Designing a minibinder against the transcriptional regulator MraZ

The binder covers a largely hydrophobic surface on MraZ, a transcriptional regulator from Chloroflexota. This surface runs along the target's C-terminal helical region and extends onto neighbouring strands and loops. All structures and outcomes here are computed predictions, assessed at the interface, rather than measurements.

Target sequence: MFAGEFEHTVDAKGRLTIPVKFREALADGLYLTRGLDGCLFAYPPDAWRQIAEQVANRPLTESGARSFSRMFYSSTECRLDKQGRILIPAQLREYAAIENEAVIIGMNSRLEIWGKDRWREFTSRMIEDVFAQQLAGLGI

Starting binder, 90 residues: GVEEEIDEFEKELRRGYEEAEKKSFFPRILRIIEKKSIRILRKFKKKILKIKDPKKKKRVFRRLARALRKVVKQGVKKIRAMDREASGNQ

In silico complex, binder last:
């Protein structure tokens, strides 16, 4: 189970340090895919295989199944180096707007990797909606 | 009076957010919501204290306090949903 929010730097080659607490679960590698909302999803091998089996069993005529399958199977396999870092391919860094800083989010069976500014924008919109709804009736 | 009530309400907000942060995997988001809530309260504290009519002054404060309590409730609810998804426990 992955949980928590962590902020780490990305070096010039595109290497991101993975939080120490997540490294044991990723010792045998991980799969990076394009995720929802413009982030990356990272799966340990067991979680990847379970999802791949579910995707393979879906009817080809099901709406959205082919699009998800293309996203999912166009993933990149990564391994942690001796310093606990992964290399994020340039195309995935561009997709997720990852520059020199990233936010790593534990989401149970997966990690999410966000460009720092994109994470801030995503969370700010959620927060603004809550305040706007509750403050709109004050007549101030 | 109302200034003291506003100051006690600020303490109530801080305690509420602090308790939610202890139970969350996303404490940074809760801290952002807290800071914004406090900034709004302090901005309107200045406006409320300028109101000359004592009954109107209390009424405006109570409306603000109700709205900010709803912000806390709804914000914590959203973060709890994220915490449940991140934990895999429902």
């Amino acid at each position: 189970m992955f949980a928590g929010e962590f902020e780490h730097t990305v070096d010039a080659k595109g290497r991101l340090t993975i939080p120490v607490k997540f490294r044991e679960a990723l010792a045998d590698g991980l799969y990076l895919t394009r995720g929802l909302d413009g982030c990356l999803f990272a799966y340990p091998p067991d979680a990847w295989r379970q999802i791949a089996e579910q995707v393979a069993n879906r009817p080809l005529t099901e709406s959205g199944a082919r699009s998800f399958s293309r996203m999912f199977y166009s993933s990149t396999e990564c391994r942690l180096d001796k310093q606990g870092r992964i290399l994020i391919p340039a195309q995935l860094r561009e997709y997720a707007a990852i520059e020199n800083e990233a936010v790593i989010i534990g989401m149970n069976s997966r990690l999410e990797i966000w460009g720092k500014d994109r994470w801030r924008e995503f969370t700010s919109r959620m927060i603004e909606d809550v305040f706007a709804q509750q403050l709109a009736g004050l007549g101030i | 009076g109302v200034e003291e009530e506003i100051d006690e309400f600020e303490k109530e907000l801080r305690r509420g957010y602090e308790e939610a942060e202890k139970k969350s995997f996303f404490p940074r988001i809760l801290r952002i919501i807290e800071k914004k809530s406090i900034r709004i309260l302090r901005k309107f504290k200045k406006k409320i204290l300028k109101i000359k009519d004592p009954k109107k002054k209390k009424r405006v404060f109570r409306r603000l306090a109700r709205a900010l309590r709803k912000v806390v409730k709804q914000g914590v609810k959203k973060i709890r949903a994220m915490d449940r998804e991140a934990s895999g426990n429902q």

Each candidate makes its swaps in the current lead, the best binder so far, and is compared with it.

1. What follows from swapping I to S at position 33? The candidate ranks far worse, and the starting design remains the lead. In the binder's second helix, I33 rests against target I127 and F131. With serine, the prediction cannot place the binder confidently. A small polar side chain probably leaves those hydrophobic residues poorly covered.

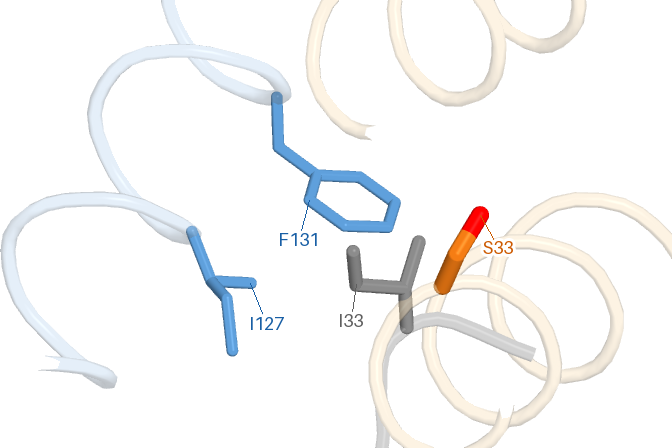
I to S at position 33, overlaid on the earlier design's pose, with the old side chain gray, the new one orange, and target I127 and F131 blue. Dashes in these pictures mark polar contacts in a single prediction; only those that persist from model to model count as bonds in the text.

2. How does A to S at position 86 fare? It ranks far worse and is dropped. A86, in the binder's fourth helix, lies against target M107 and shares a backbone hydrogen bond with target N108. No reliable arrangement emerges for the serine variant. With the backbones so close, there may be little room for an added hydroxyl.

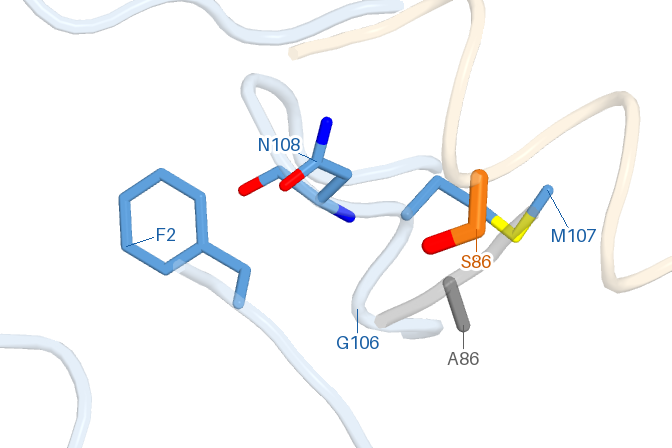
A to S at position 86, overlaid on the earlier design's pose, with target F2, G106, M107 and N108.

3. What if S to W at position 37 is paired with E to F at position 85? The pair ranks far worse, so neither is kept. Binder S37, in the second helix, touches target F131, while E85, in the fourth, meets target M107 and forms a salt bridge with target R110. The variant's placement is uncertain. Crowding by tryptophan or loss of the charge pair could be responsible, but their effects cannot be separated here.

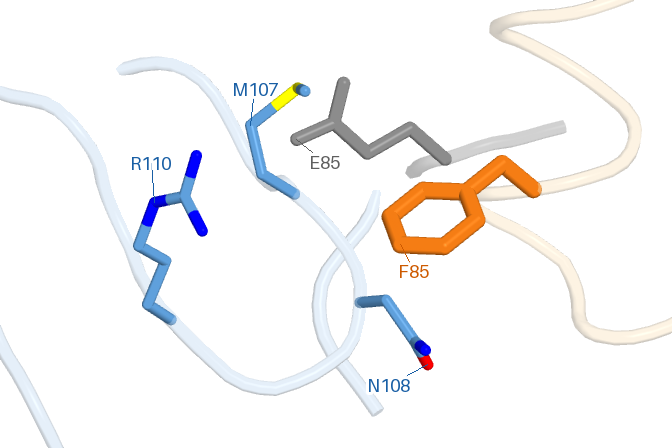
E to F at position 85, with target M107, N108 and R110.

4. What does F to Q at position 44 do? This candidate ranks better and becomes the current lead. Both side chains reach target I140 from the binder's second helix, and elsewhere binder A67 loses its contact with target L138. These contacts do not explain the gain, though a bulky, rigid ring may fit awkwardly against the end of the target chain.

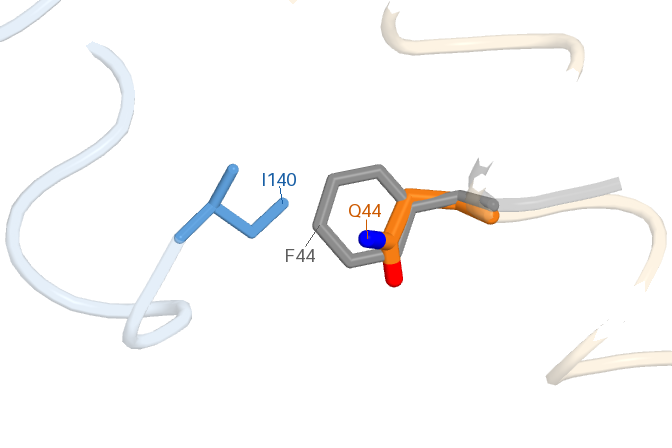
F to Q at position 44, with target I140.

5. How do I to F at position 33 and K to R at position 70 fare together? They rank better, and both are carried forward. Binder F33 still covers target I127 and F131 and now reaches V130. In the third helix, K70 simply lay against target Q134, whereas R70 also hydrogen bonds to its side chain and backbone. Binder Q74 comes into contact with that glutamine too. Wider hydrophobic coverage and new hydrogen bonds are both plausible causes.

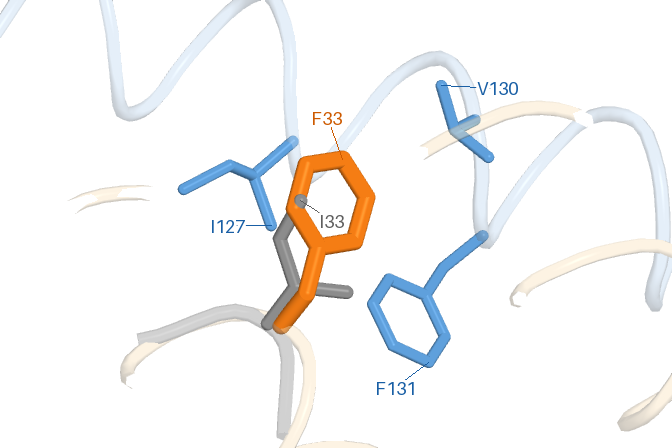
I to F at position 33, with target I127, V130 and F131.

6. What comes of I to W at position 29 with S to M at position 37? The result ranks far worse, and the lead stands. In the lead's second helix, I29 touches target T123, M126 and I127. Tryptophan gains W119 and F122 on the target but gives up I127, while binder M37 meets target F131 just as serine did. Either larger side chain might disturb how the helix sits, so touching more residues need not mean fitting better.

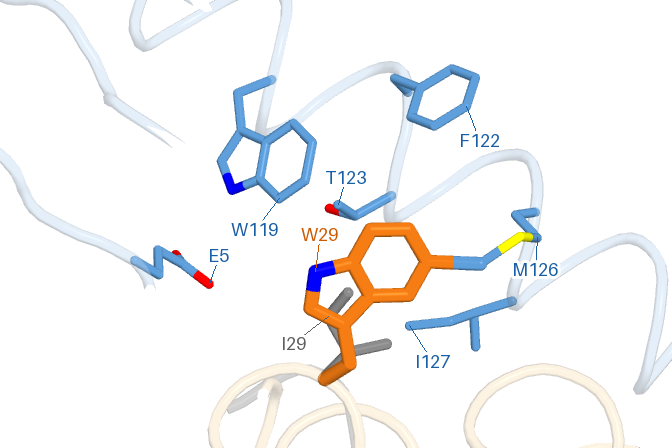
I to W at position 29, with target W119, F122, T123, M126 and I127.

7. Where does a candidate with I to F at position 29 and Q to F at position 44 land? It ranks worse and is set aside. Binder F29 touches target W119 and T123, losing isoleucine's contacts with M126 and I127. Position 44 still meets target I140. Because that swap undoes an earlier gain, the decline cannot be pinned on position 29.

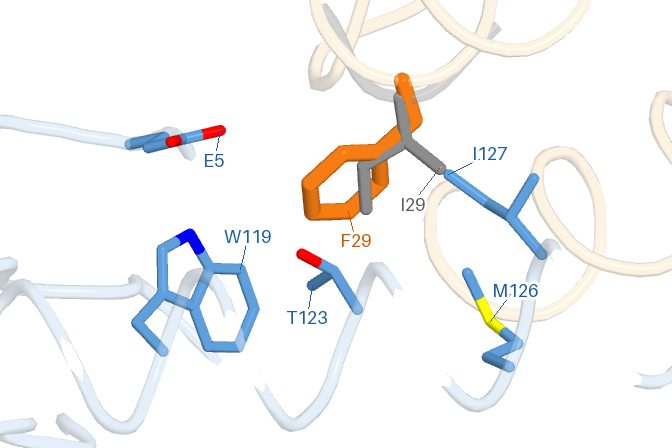
I to F at position 29, with target W119, T123, M126 and I127.

8. What about Q to I at position 44? The ranking is about the same, so Q44 stays. Isoleucine keeps the contact with target I140, and binder I40 picks up target L135. Since a polar amide and a branched hydrocarbon do similarly well, the earlier gain here probably came from removing the ring more than from adding polarity.

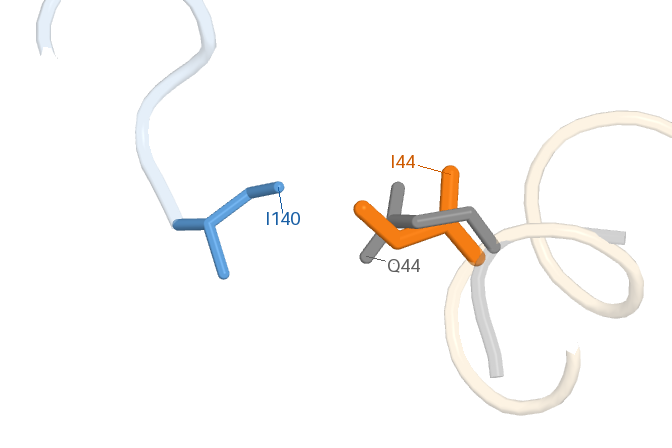
Q to I at position 44, with target I140.

9. What happens with G to S at position 88? It ranks roughly level with the lead and is not adopted. G88, in the binder's fourth helix, only grazes target N108, while serine makes a backbone hydrogen bond to it. Near the binder's tip, such a bond may merely replace one with water.

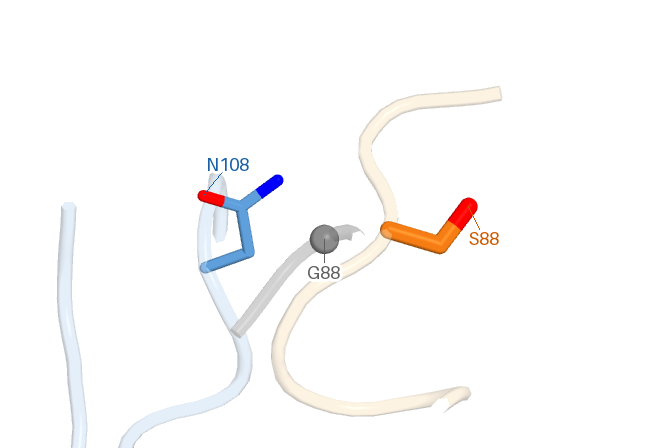
G to S at position 88, with target N108.

10. How does F to V at position 33 compare? Valine ranks worse, and F33 is retained. The shorter side chain still touches target I127 and F131 but no longer reaches V130. This suggests that the patch needs reach as well as hydrophobic character.

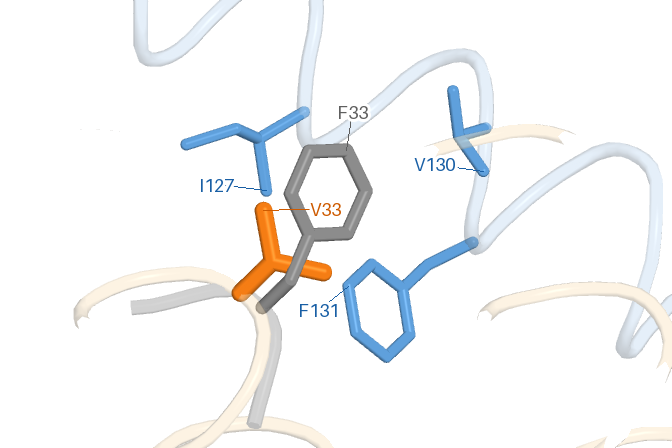
F to V at position 33, with target I127, V130 and F131.

11. What results from E to A at position 85 plus S to A at position 87? The ranking hardly moves, and the lead is unchanged. Binder A85 loses the salt bridge to target R110 and only brushes M107 and N108, but the swap also removes a negative charge near target E112. Those effects may cancel. Position 87, also in the fourth helix, skims target M1 and N108 with either side chain.

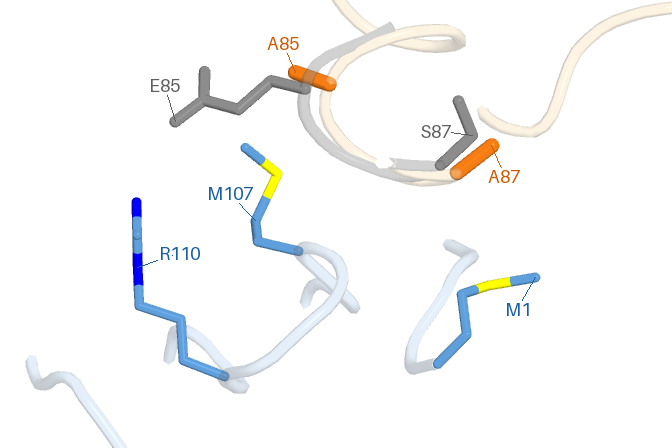
E to A at position 85 and S to A at position 87, with target M1, M107 and R110.

12. What is the effect of Q to T at position 74? The two designs rank about alike, so Q74 remains. From the binder's third helix, glutamine leans on target Q134, whereas threonine hydrogen bonds to it and touches target V130. Binder I40 also gains target L135. Either polar side chain seems adequate for this mixed patch.

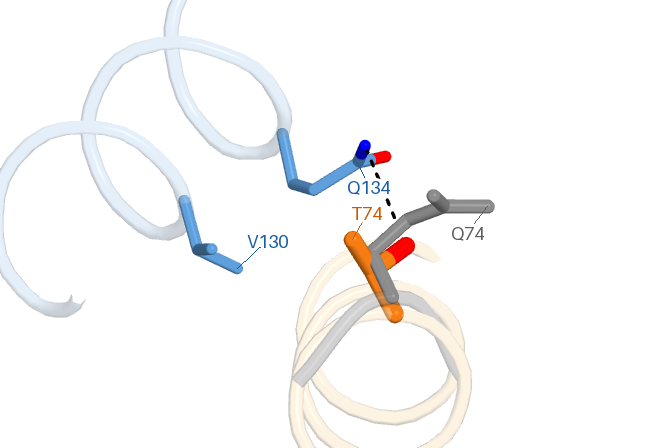
Q to T at position 74, with target V130 and Q134.

13. Where does F to Y at position 33 rank? It comes out about even, and the lead keeps phenylalanine. Both rings cover target I127, V130 and F131. The ring appears to do the work, with the hydroxyl tolerated but adding no evident benefit.

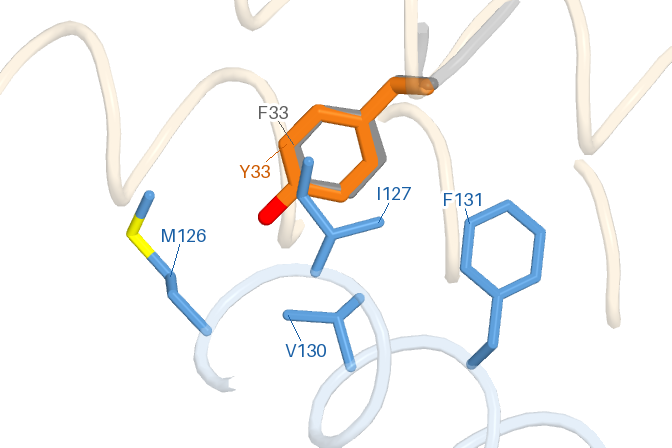
F to Y at position 33, with target M126, I127, V130 and F131.

14. What follows from R to G at position 70? The candidate ranks much the same, and R70 stays. Glycine loses the hydrogen bonds to target Q134 and scarcely contacts it. Those bonds therefore seem to count for little, pointing to F33 as the likelier source of the gain in candidate 5.

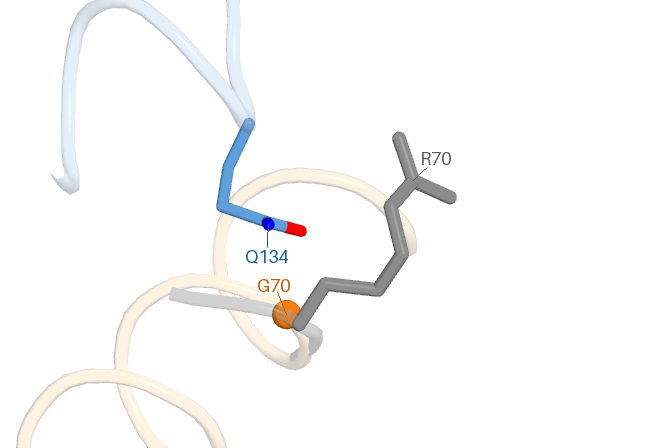
R to G at position 70, with target Q134.

15. How does F to L at position 26 turn out? It ranks better and becomes the current lead. In this binder loop, phenylalanine touched target I105, while leucine also reaches M107 and W119. Neighbouring binder F25 gains a backbone hydrogen bond with target G4 and a contact with N108. Binder M82 shifts from target M126 to M107, which binder E85 and A86 no longer rest against. The smaller leucine may let the loop settle closer to the target's strands.

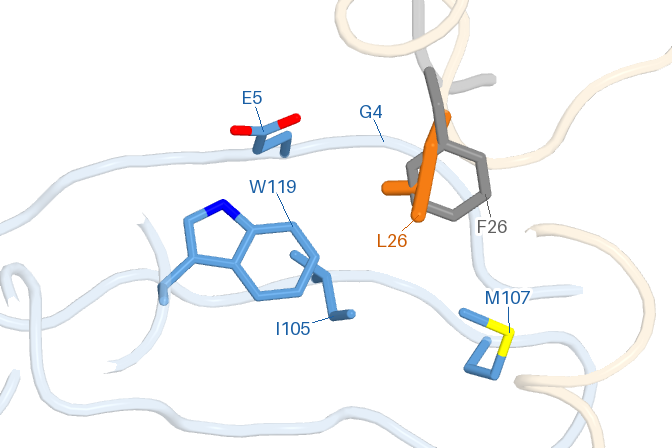
F to L at position 26, with target G4, E5, I105, M107 and W119.

16. What does V to I at position 71 do? The ranking is essentially unchanged, so V71 is kept. From the binder's third helix, valine meets target F131 and Q134, and isoleucine adds V130 and L135. Binder R70 meanwhile loses its hydrogen bond to the backbone of target Q134. Valine may already fill this space well enough.

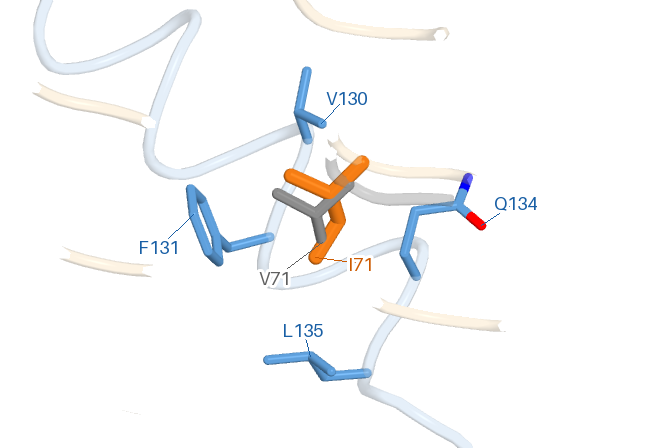
V to I at position 71, with target V130, F131, Q134 and L135.

The best design overall is candidate 15, which ranks far better than the start and has a confidently predicted interface. It carries F to L at position 26, I to F at position 33, F to Q at position 44 and K to R at position 70.

Final binder sequence: GVEEEIDEFEKELRRGYEEAEKKSFLPRILRIFEKKSIRILRKQKKKILKIKDPKKKKRVFRRLARALRRVVKQGVKKIRAMDREASGNQ

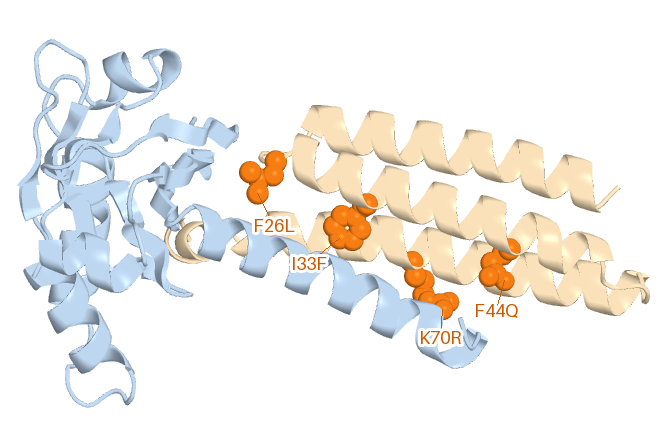
The whole final complex, with the target pale blue, the binder pale orange and the side chains that differ from the start as orange spheres.

Against this target, the predictions favor hydrophobic side chains sized to their sites. Binder position 33 does best with an aromatic ring, F or Y, spanning target I127, V130 and F131. Position 26 favors leucine against target I105, M107 and W119, with binder F25 bonding to the target backbone alongside. Binder I29 covers target T123 and I127, and either V or I serves at position 71 beside target F131. At position 44, Q or I is preferred to F. Extra hydrogen bonds from positions 70, 74 and 88 bring little predicted benefit, and the salt bridge from position 85 appears dispensable.

The predictions argue against small side chains at position 33 and against serine in place of alanine at position 86. They also suggest avoiding added bulk at positions 29 and 37, though that evidence comes only from paired swaps.